Designing a minibinder against a DinB-like protein

The target is a DinB-like domain-containing protein from the Terrabacteria group.

Target sequence: MTVDDLQTLVTDYNRGVAEVDSVIAAVPAALMDASIDGEWSPRMVIHHLADSETNSYVRLRRLLAEESGTTIQGYDEARWAKAPELGYESAPIEESLAVFRAVRAASSAVLARLSLEDFSRRGVHTDSGDYSLQDWLRIYAAHALEHADQIRRAATN

Starting binder sequence: GIEDFPPEAQERLERFARESDALLKAGKPLEAYDLYEEFMKEAESPEERFALMKIASEVRKAFI

Backbone model:
């Protein structure tokens, strides 16, 4: 990974909150719960963003503070979305948005303190195996932007 | 569906689906993710990128 690649990924990571906020502001109230062919509604995507981001929070800190080869626990995002107690289908979005924004802000501050060498730190993901901080950044820099596009698409149909 | 895309986009989407599935079955999820990123860069529309994201659900799950 080059310095330029790193800067691009960090830029994408840091603009994720603004992109999510922008698309949510554009969702008509009638489409917040729209679902086609079993796809997640905008509401469900927003709750998923909070849960995914919370997992990312712990992963980042494990990769930086723990020994090489630390366990990066995977989870079943679809199963979480179906758990009634987690409220994906009906809960207000505000608490999930607050979690998403707070985690991004905290993790953005951590990223700003890192050098290129830190991105070679690695753990072992329970499903994919070898998992570096570079892999973490690639995934989470894209994640919010991809879900913002998912919300935008649902809000136009 | 994929059939709604121009022929060149259909070819990209079908090739990604086939090749990423083969990499996952070979136990190479990081290579499948590398492939996903390459196809996302080559995608010519937001609609194509969304289709790639949907096809990549199993690839992305390996890192969730």
């Amino acid at each position: 990974m080059t310095v330029d690649d790193l800067q691009t990924l960090v830029t994408d990571y840091n603009r994720g909150v603004a992109e999510v906020d922008s698309v949510i502001a554009a969702v008509p109230a009638a489409l917040m719960d729209a679902s086609i062919d079993g796809e997640w509604s905008p509401r469900m995507v927003i709750h998923h963003l909070a849960d995914s981001e919370t997992n990312s929070y712990v992963r980042l800190r494990r990769l930086l503070a723990e020994e090489s080869g630390t366990t990066i626990q995977g989870y079943d995002e679809a199963r979480w979305a179906k758990a009634p107690e987690l409220g994906y289908e009906s809960a207000p979005i505000e608490e999930s948005l607050a979690v998403f924004r707070a985690v991004r802000a905290a993790s953005s501050a951590v990223l700003a303190r890192l050098s290129l060498e830190d991105f070679s730190r690695r753990g072992v993901h329970t499903d994919s195996g070898d998992y570096s901080l570079q892999d973490w950044l690639r995934i989470y820099a894209a994640h919010a932007l991809e879900h913002a596009d998912q919300i935008r698409r649902a809000a136009t149909n | 569906g994929i059939e709604d895309f121009p022929p060149e986009a259909q070819e990209r989407l079908e090739r990604f689906a086939r090749e990423s599935d083969a990499l996952l079955k070979a136990g190479k999820p990081l290579e499948a993710y590398d492939l996903y990123e390459e196809f996302m860069k080559e995608a010519e529309s937001p609609e194509e990128r969304f289709a790639l994201m949907k096809i990549a659900s199993e690839v992305r799950k390996a890192f969730i």

Every structure and binding outcome described here comes from computer prediction, and none has been measured.

1. What does E37G, in helix 2 of the binder, do? The mutant is a far poorer predicted binder than the parent sequence, here the starting design. E37 forms a salt bridge with target R138, and with glycine the model cannot place the binder confidently. Glycine removes the charge and also tends to destabilize helices, so either could be responsible. E37 stays.

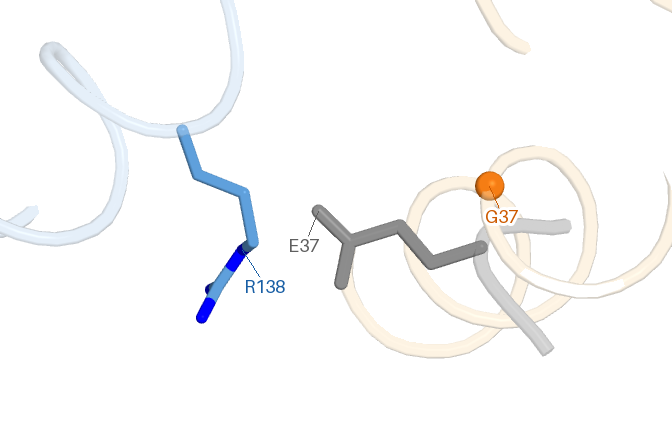
E37G beside target R138, with the old side chain in gray, the new residue in orange and the target's residues in blue. Here and below, any dashes link polar atoms that lie close in one sampled model; some don't hold up in repeat predictions, and the text doesn't count them.

2. How does K61Y, in helix 3, fare? It ranks worse and is dropped. K61 only grazes target D127, yet the tyrosine mutant has no reliable docking position. So faint a contact explains little, though a positive charge may suit the neighborhood of that aspartate better than a bulky ring does.

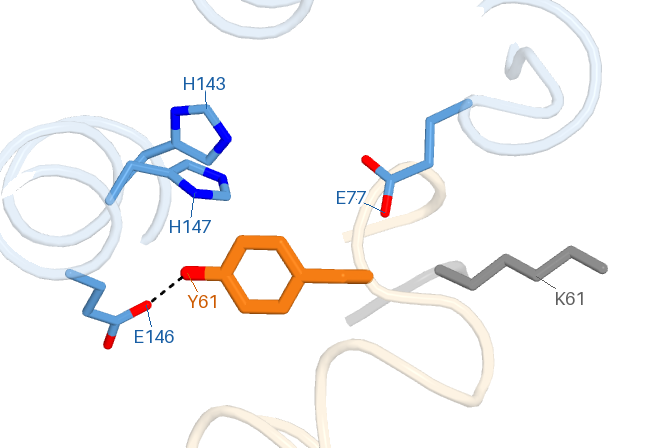
K61Y, shown with target E77, H143, E146 and H147.

3. What happens with E37N? The predicted effect is strongly negative, and the swap is discarded. The modelled complex becomes uncertain, as it does with glycine. Asparagine can form hydrogen bonds, but it is shorter than glutamate and neutral. Together, the two mutants suggest that the salt bridge to target R138 matters.

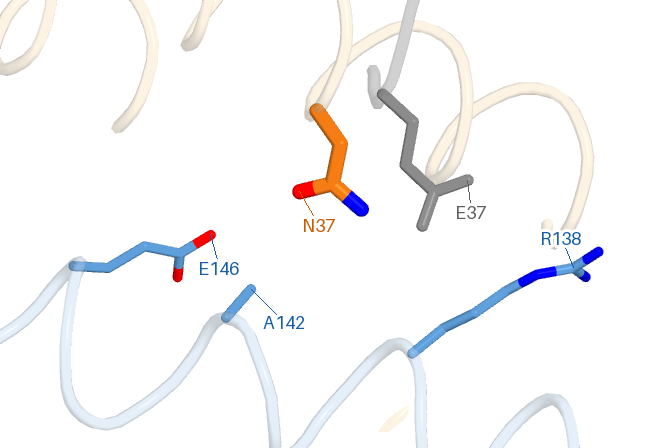
E37N with target R138, A142 and E146.

4. How does the binder respond to F50K, in helix 3? It underperforms badly in silico, so F50 remains. The phenylalanine rests against target Q150 and R153, whereas the lysine mutant cannot be placed with confidence. Long polar side chains offer flanks on which a nonpolar group can lie. Lysine probably covers them poorly, and it would bring a positive charge close to the arginine.

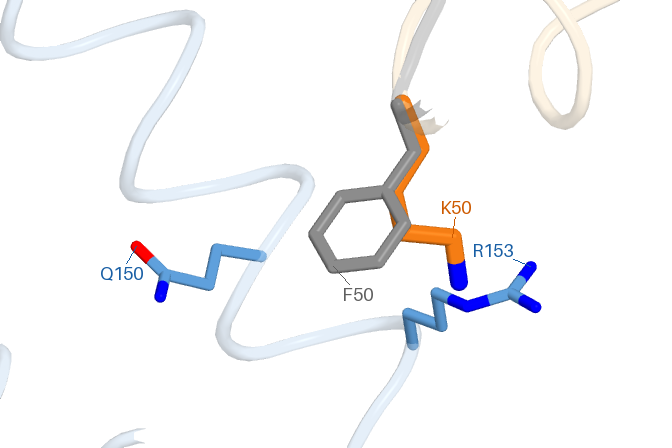
F50K laid onto the earlier design's pose, with target Q150 and R153.

5. What comes of F63Y, near the binder's C terminus? By the model, this mutant is much less likely to bind, and it is set aside. F63 nestles against target S128, Y131 and I139 and makes a backbone hydrogen bond to target R59. Tyrosine adds only a hydroxyl, yet no dependable arrangement emerges. The site may lack room for that group, or a partner for it.

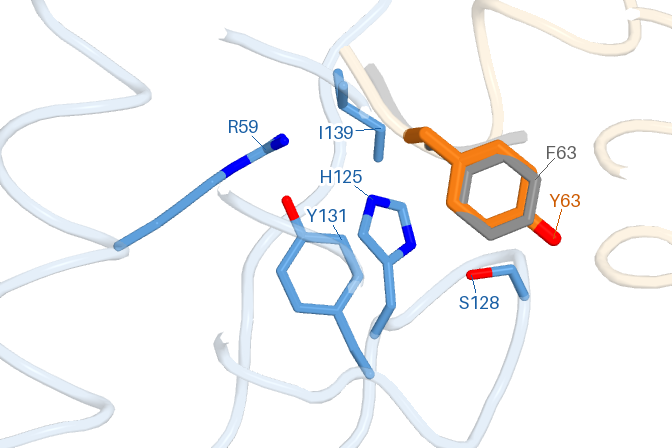
F63Y among target R59, H125, S128, Y131 and I139.

6. What is the effect of Y33E, in helix 2? The mutant ranks far worse and is not kept. Y33 lies against target I139, and with glutamate the model no longer settles on a binding position. A charged carboxylate is a poor companion for isoleucine, so the loss of nonpolar contact is a plausible cause.

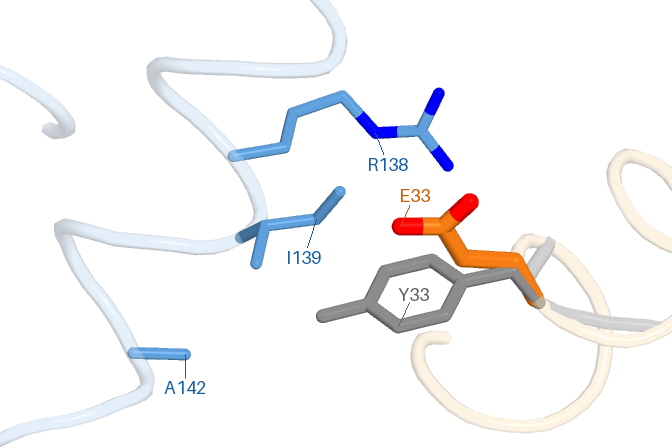
Y33E laid onto the earlier design's pose, with target R138, I139 and A142.

7. Where does D34G, also in helix 2, leave the design? It gives a poorer predicted binder, and D34 is retained. Like E37, this aspartate forms a salt bridge with target R138, and without it the docking is uncertain. The penalty is smaller than for E37G, which suggests that D34 is the less critical acid. Again, glycine may also loosen the helix.

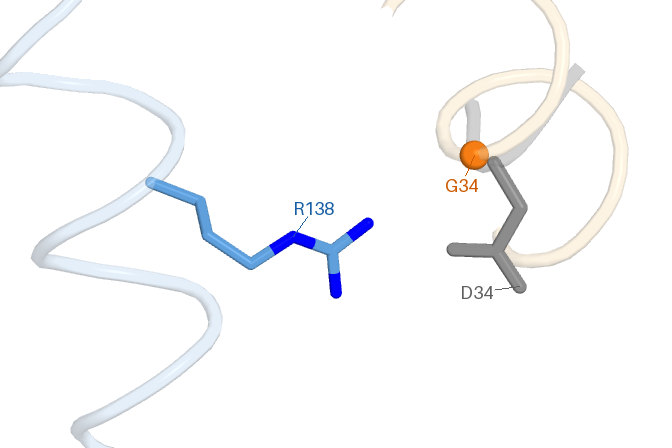
D34G beside target R138.

8. How does E47R, in helix 3, compare with the parent sequence? It underperforms in silico and goes no further. E47 has no lasting contact with the target, and the mutant yields no trustworthy complex, so contacts cannot account for the result. Repulsion between the new arginine and nearby target R153 is one possibility.

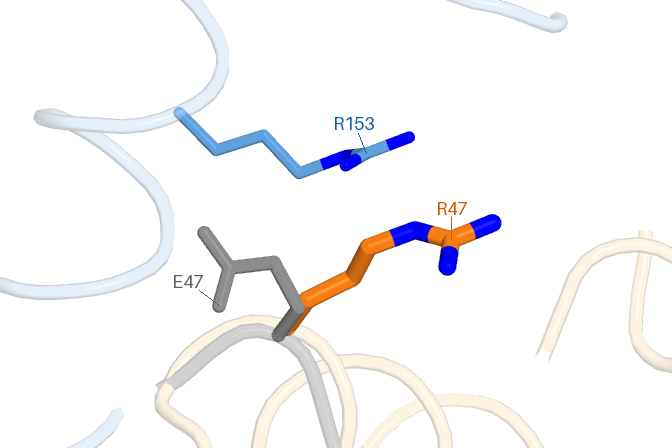
E47R with target R153.

9. What does M53F, in helix 3, bring? The predicted effect is positive, and this mutant becomes the parent sequence. Both methionine and phenylalanine sit against target E146 and Q150, but the broad, rigid ring may fit that surface better. Elsewhere, binder P46 gains a backbone hydrogen bond to target R153, while binder R60 loses its salt bridge with target E146. The gain could therefore partly reflect a small shift in how the helix sits.

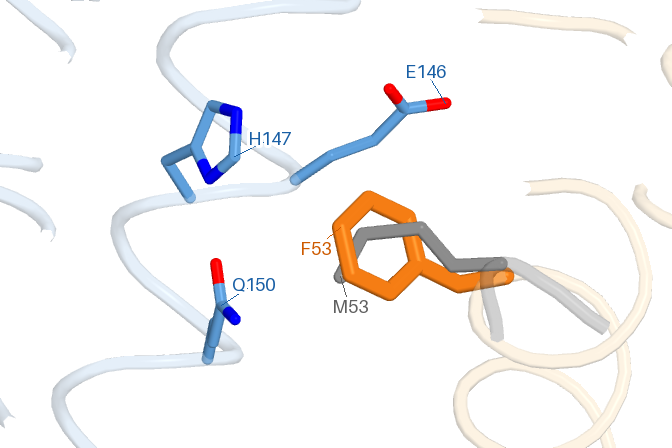
M53F with target E146, H147 and Q150.

10. What follows from F53R? The mutant is a much poorer predicted binder, so F53 stays. The ring's contacts with target E146 and Q150 give way to an interface the model cannot resolve. Although arginine could in principle pair with that glutamate, the results with methionine, phenylalanine and arginine point to a preference for nonpolar packing here.

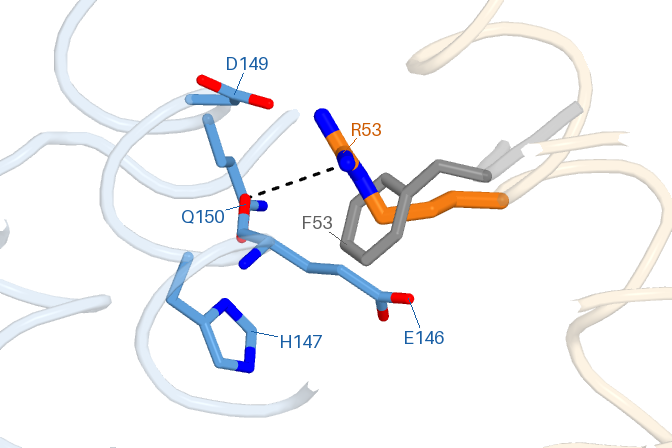
F53R with target E146, H147, D149 and Q150.

11. How does R60K, in helix 3, turn out? It ranks about the same, and the parent sequence is unchanged. R60 now only brushes target E146, whereas lysine forms a salt bridge with it. That bridge brings no clear advantage, perhaps because pairing the charges only just repays the cost of drawing them away from water.

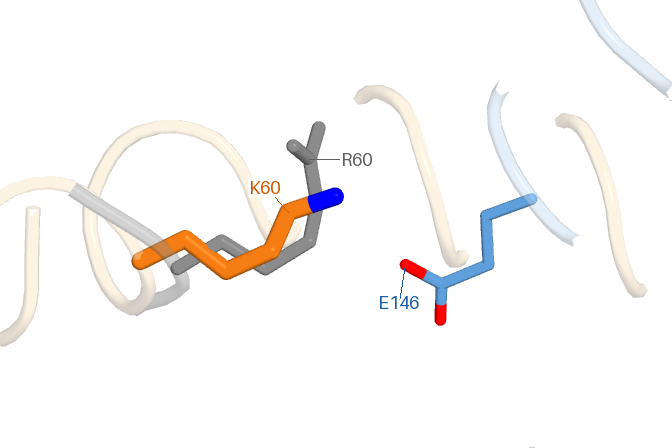
R60K beside target E146.

12. And what about R60F? This swap leaves the binder far less likely to bind, by the model, and is rejected. Arginine's light touch on target E146 is replaced by doubt about the whole placement. Since arginine and lysine serve about equally, the position seems to need a flexible, positive side chain near the glutamate, with or without a formal salt bridge.

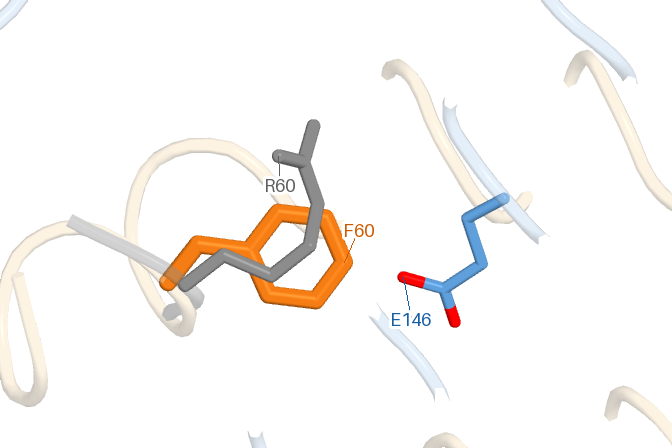
R60F beside target E146.

13. What does the model make of F63W? The mutant ranks worse, and F63 is kept. Tryptophan makes only glancing contact with target S128, giving up phenylalanine's packing against target S128, Y131 and I139 and its backbone hydrogen bond to target R59. Binder A62 also loses its backbone hydrogen bond to target S128. With tyrosine disfavored too, the site appears to take nothing larger than phenylalanine.

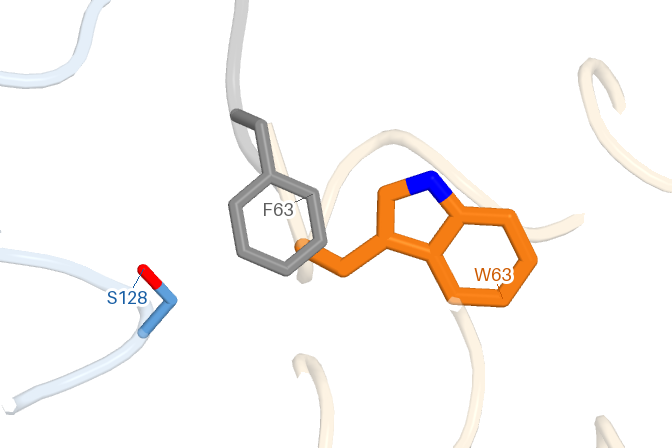
F63W with target S128, the old binder laid onto the new pose.

14. What results from E47Y? The predicted effect is negative, so E47 remains. In the current parent sequence the glutamate just reaches target R153, and tyrosine does no more than that. Meanwhile, binder F53 loses contact with target Q150. Both arginine and tyrosine remove the negative charge at position 47, so a loose attraction to target R153 may be what they give up.

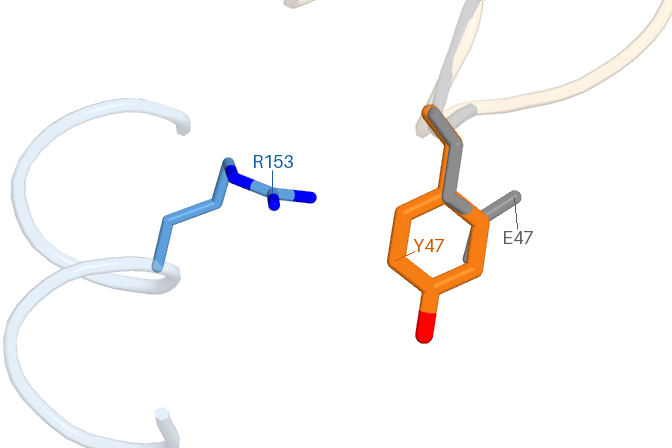
E47Y beside target R153.

15. How does A62K, in helix 3, perform? It outperforms the parent sequence in silico and takes its place. Lysine keeps alanine's backbone hydrogen bonds to target H125 and S128, and a hydrogen bond now joins its main chain to that of target S128. Binder F53 slips away from target Q150, but the mutant comes out ahead regardless. Better backbone alignment may be the reason. The positive charge could also suit nearby target D127, although no salt bridge is seen.

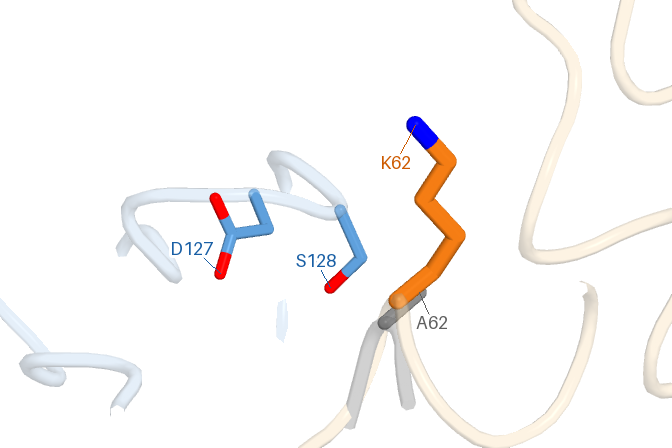
A62K with target D127 and S128.

16. What does I64N, at the binder's C terminus, change? The mutant is a far better predicted binder and becomes the parent sequence. Like isoleucine, asparagine lies against target Y75 and E77 and makes a backbone hydrogen bond to target H125. The main-chain bond with target Y75 disappears, but N64 adds a hydrogen bond to target E77 and a backbone hydrogen bond to target R59. An amide can donate a hydrogen bond to glutamate, as isoleucine's side chain cannot, which probably makes it the better match for this polar spot.

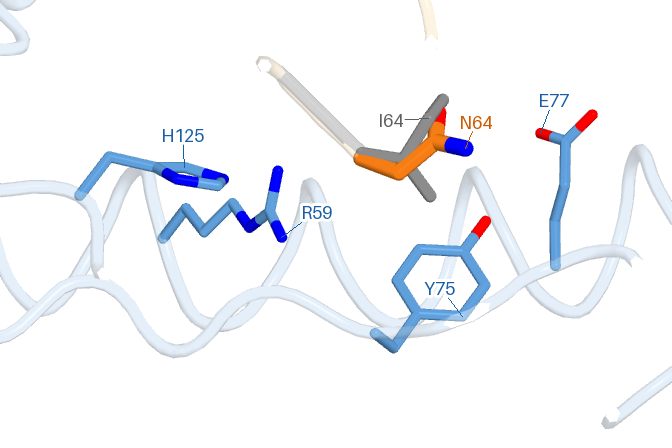
I64N among target R59, Y75, E77 and H125.

17. What is the outcome of F50M? The predicted effect is about neutral, and F50 is retained. Methionine preserves the packing against target Q150 and R153 and extends it to target D149, without a clear benefit. Set beside F50K, this suggests that position 50 needs a sizeable nonpolar side chain, which need not be aromatic.

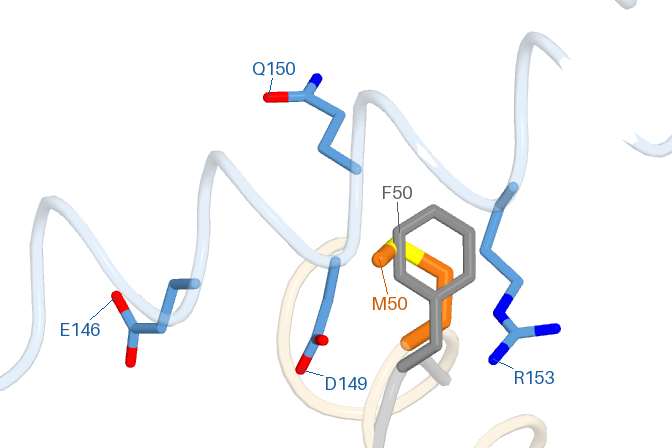
F50M with target E146, D149, Q150 and R153.

The best design overall carries M53F + A62K + I64N. It ranks far better than the start, and its interface, in which binder F53 again touches target Q150, is predicted with confidence.

Final binder sequence: GIEDFPPEAQERLERFARESDALLKAGKPLEAYDLYEEFMKEAESPEERFALFKIASEVRKKFN

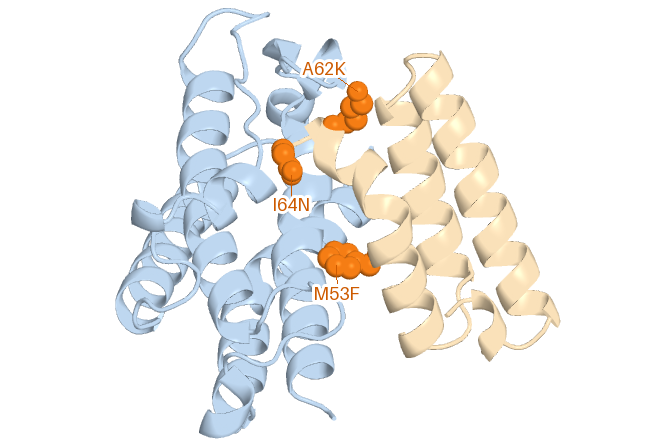
The whole final complex, with the target in pale blue, the binder in pale orange and the side chains that differ from the start as orange spheres.

On the binder's helix 2, the predictions favor acids at positions 34 and 37, especially 37, to pair with target R138, and the ring of Y33 against target I139. Binder P29, L30 and Y36 also meet the target, at S128, D135 and E146 respectively, but no swap tests them.

On helix 3, they favor nonpolar side chains along target E146, Q150 and R153: phenylalanine or methionine at binder position 50, and phenylalanine over methionine at 53. They also favor arginine or lysine at 60, near target E146, and keeping binder E47 and K61 despite their scant contacts.

At the binder's C terminus, they favor lysine at 62 by target S128, phenylalanine at 63 against target Y131 and I139, and asparagine at 64 to hydrogen-bond with target E77, with backbone bonds to target R59, H125 and S128 holding this end in place. By the model, the things to avoid are removing the acids that face target R138, putting charges at binder positions 33, 50 or 53, placing aromatic rings at 47, 60 or 61, and enlarging the ring at 63.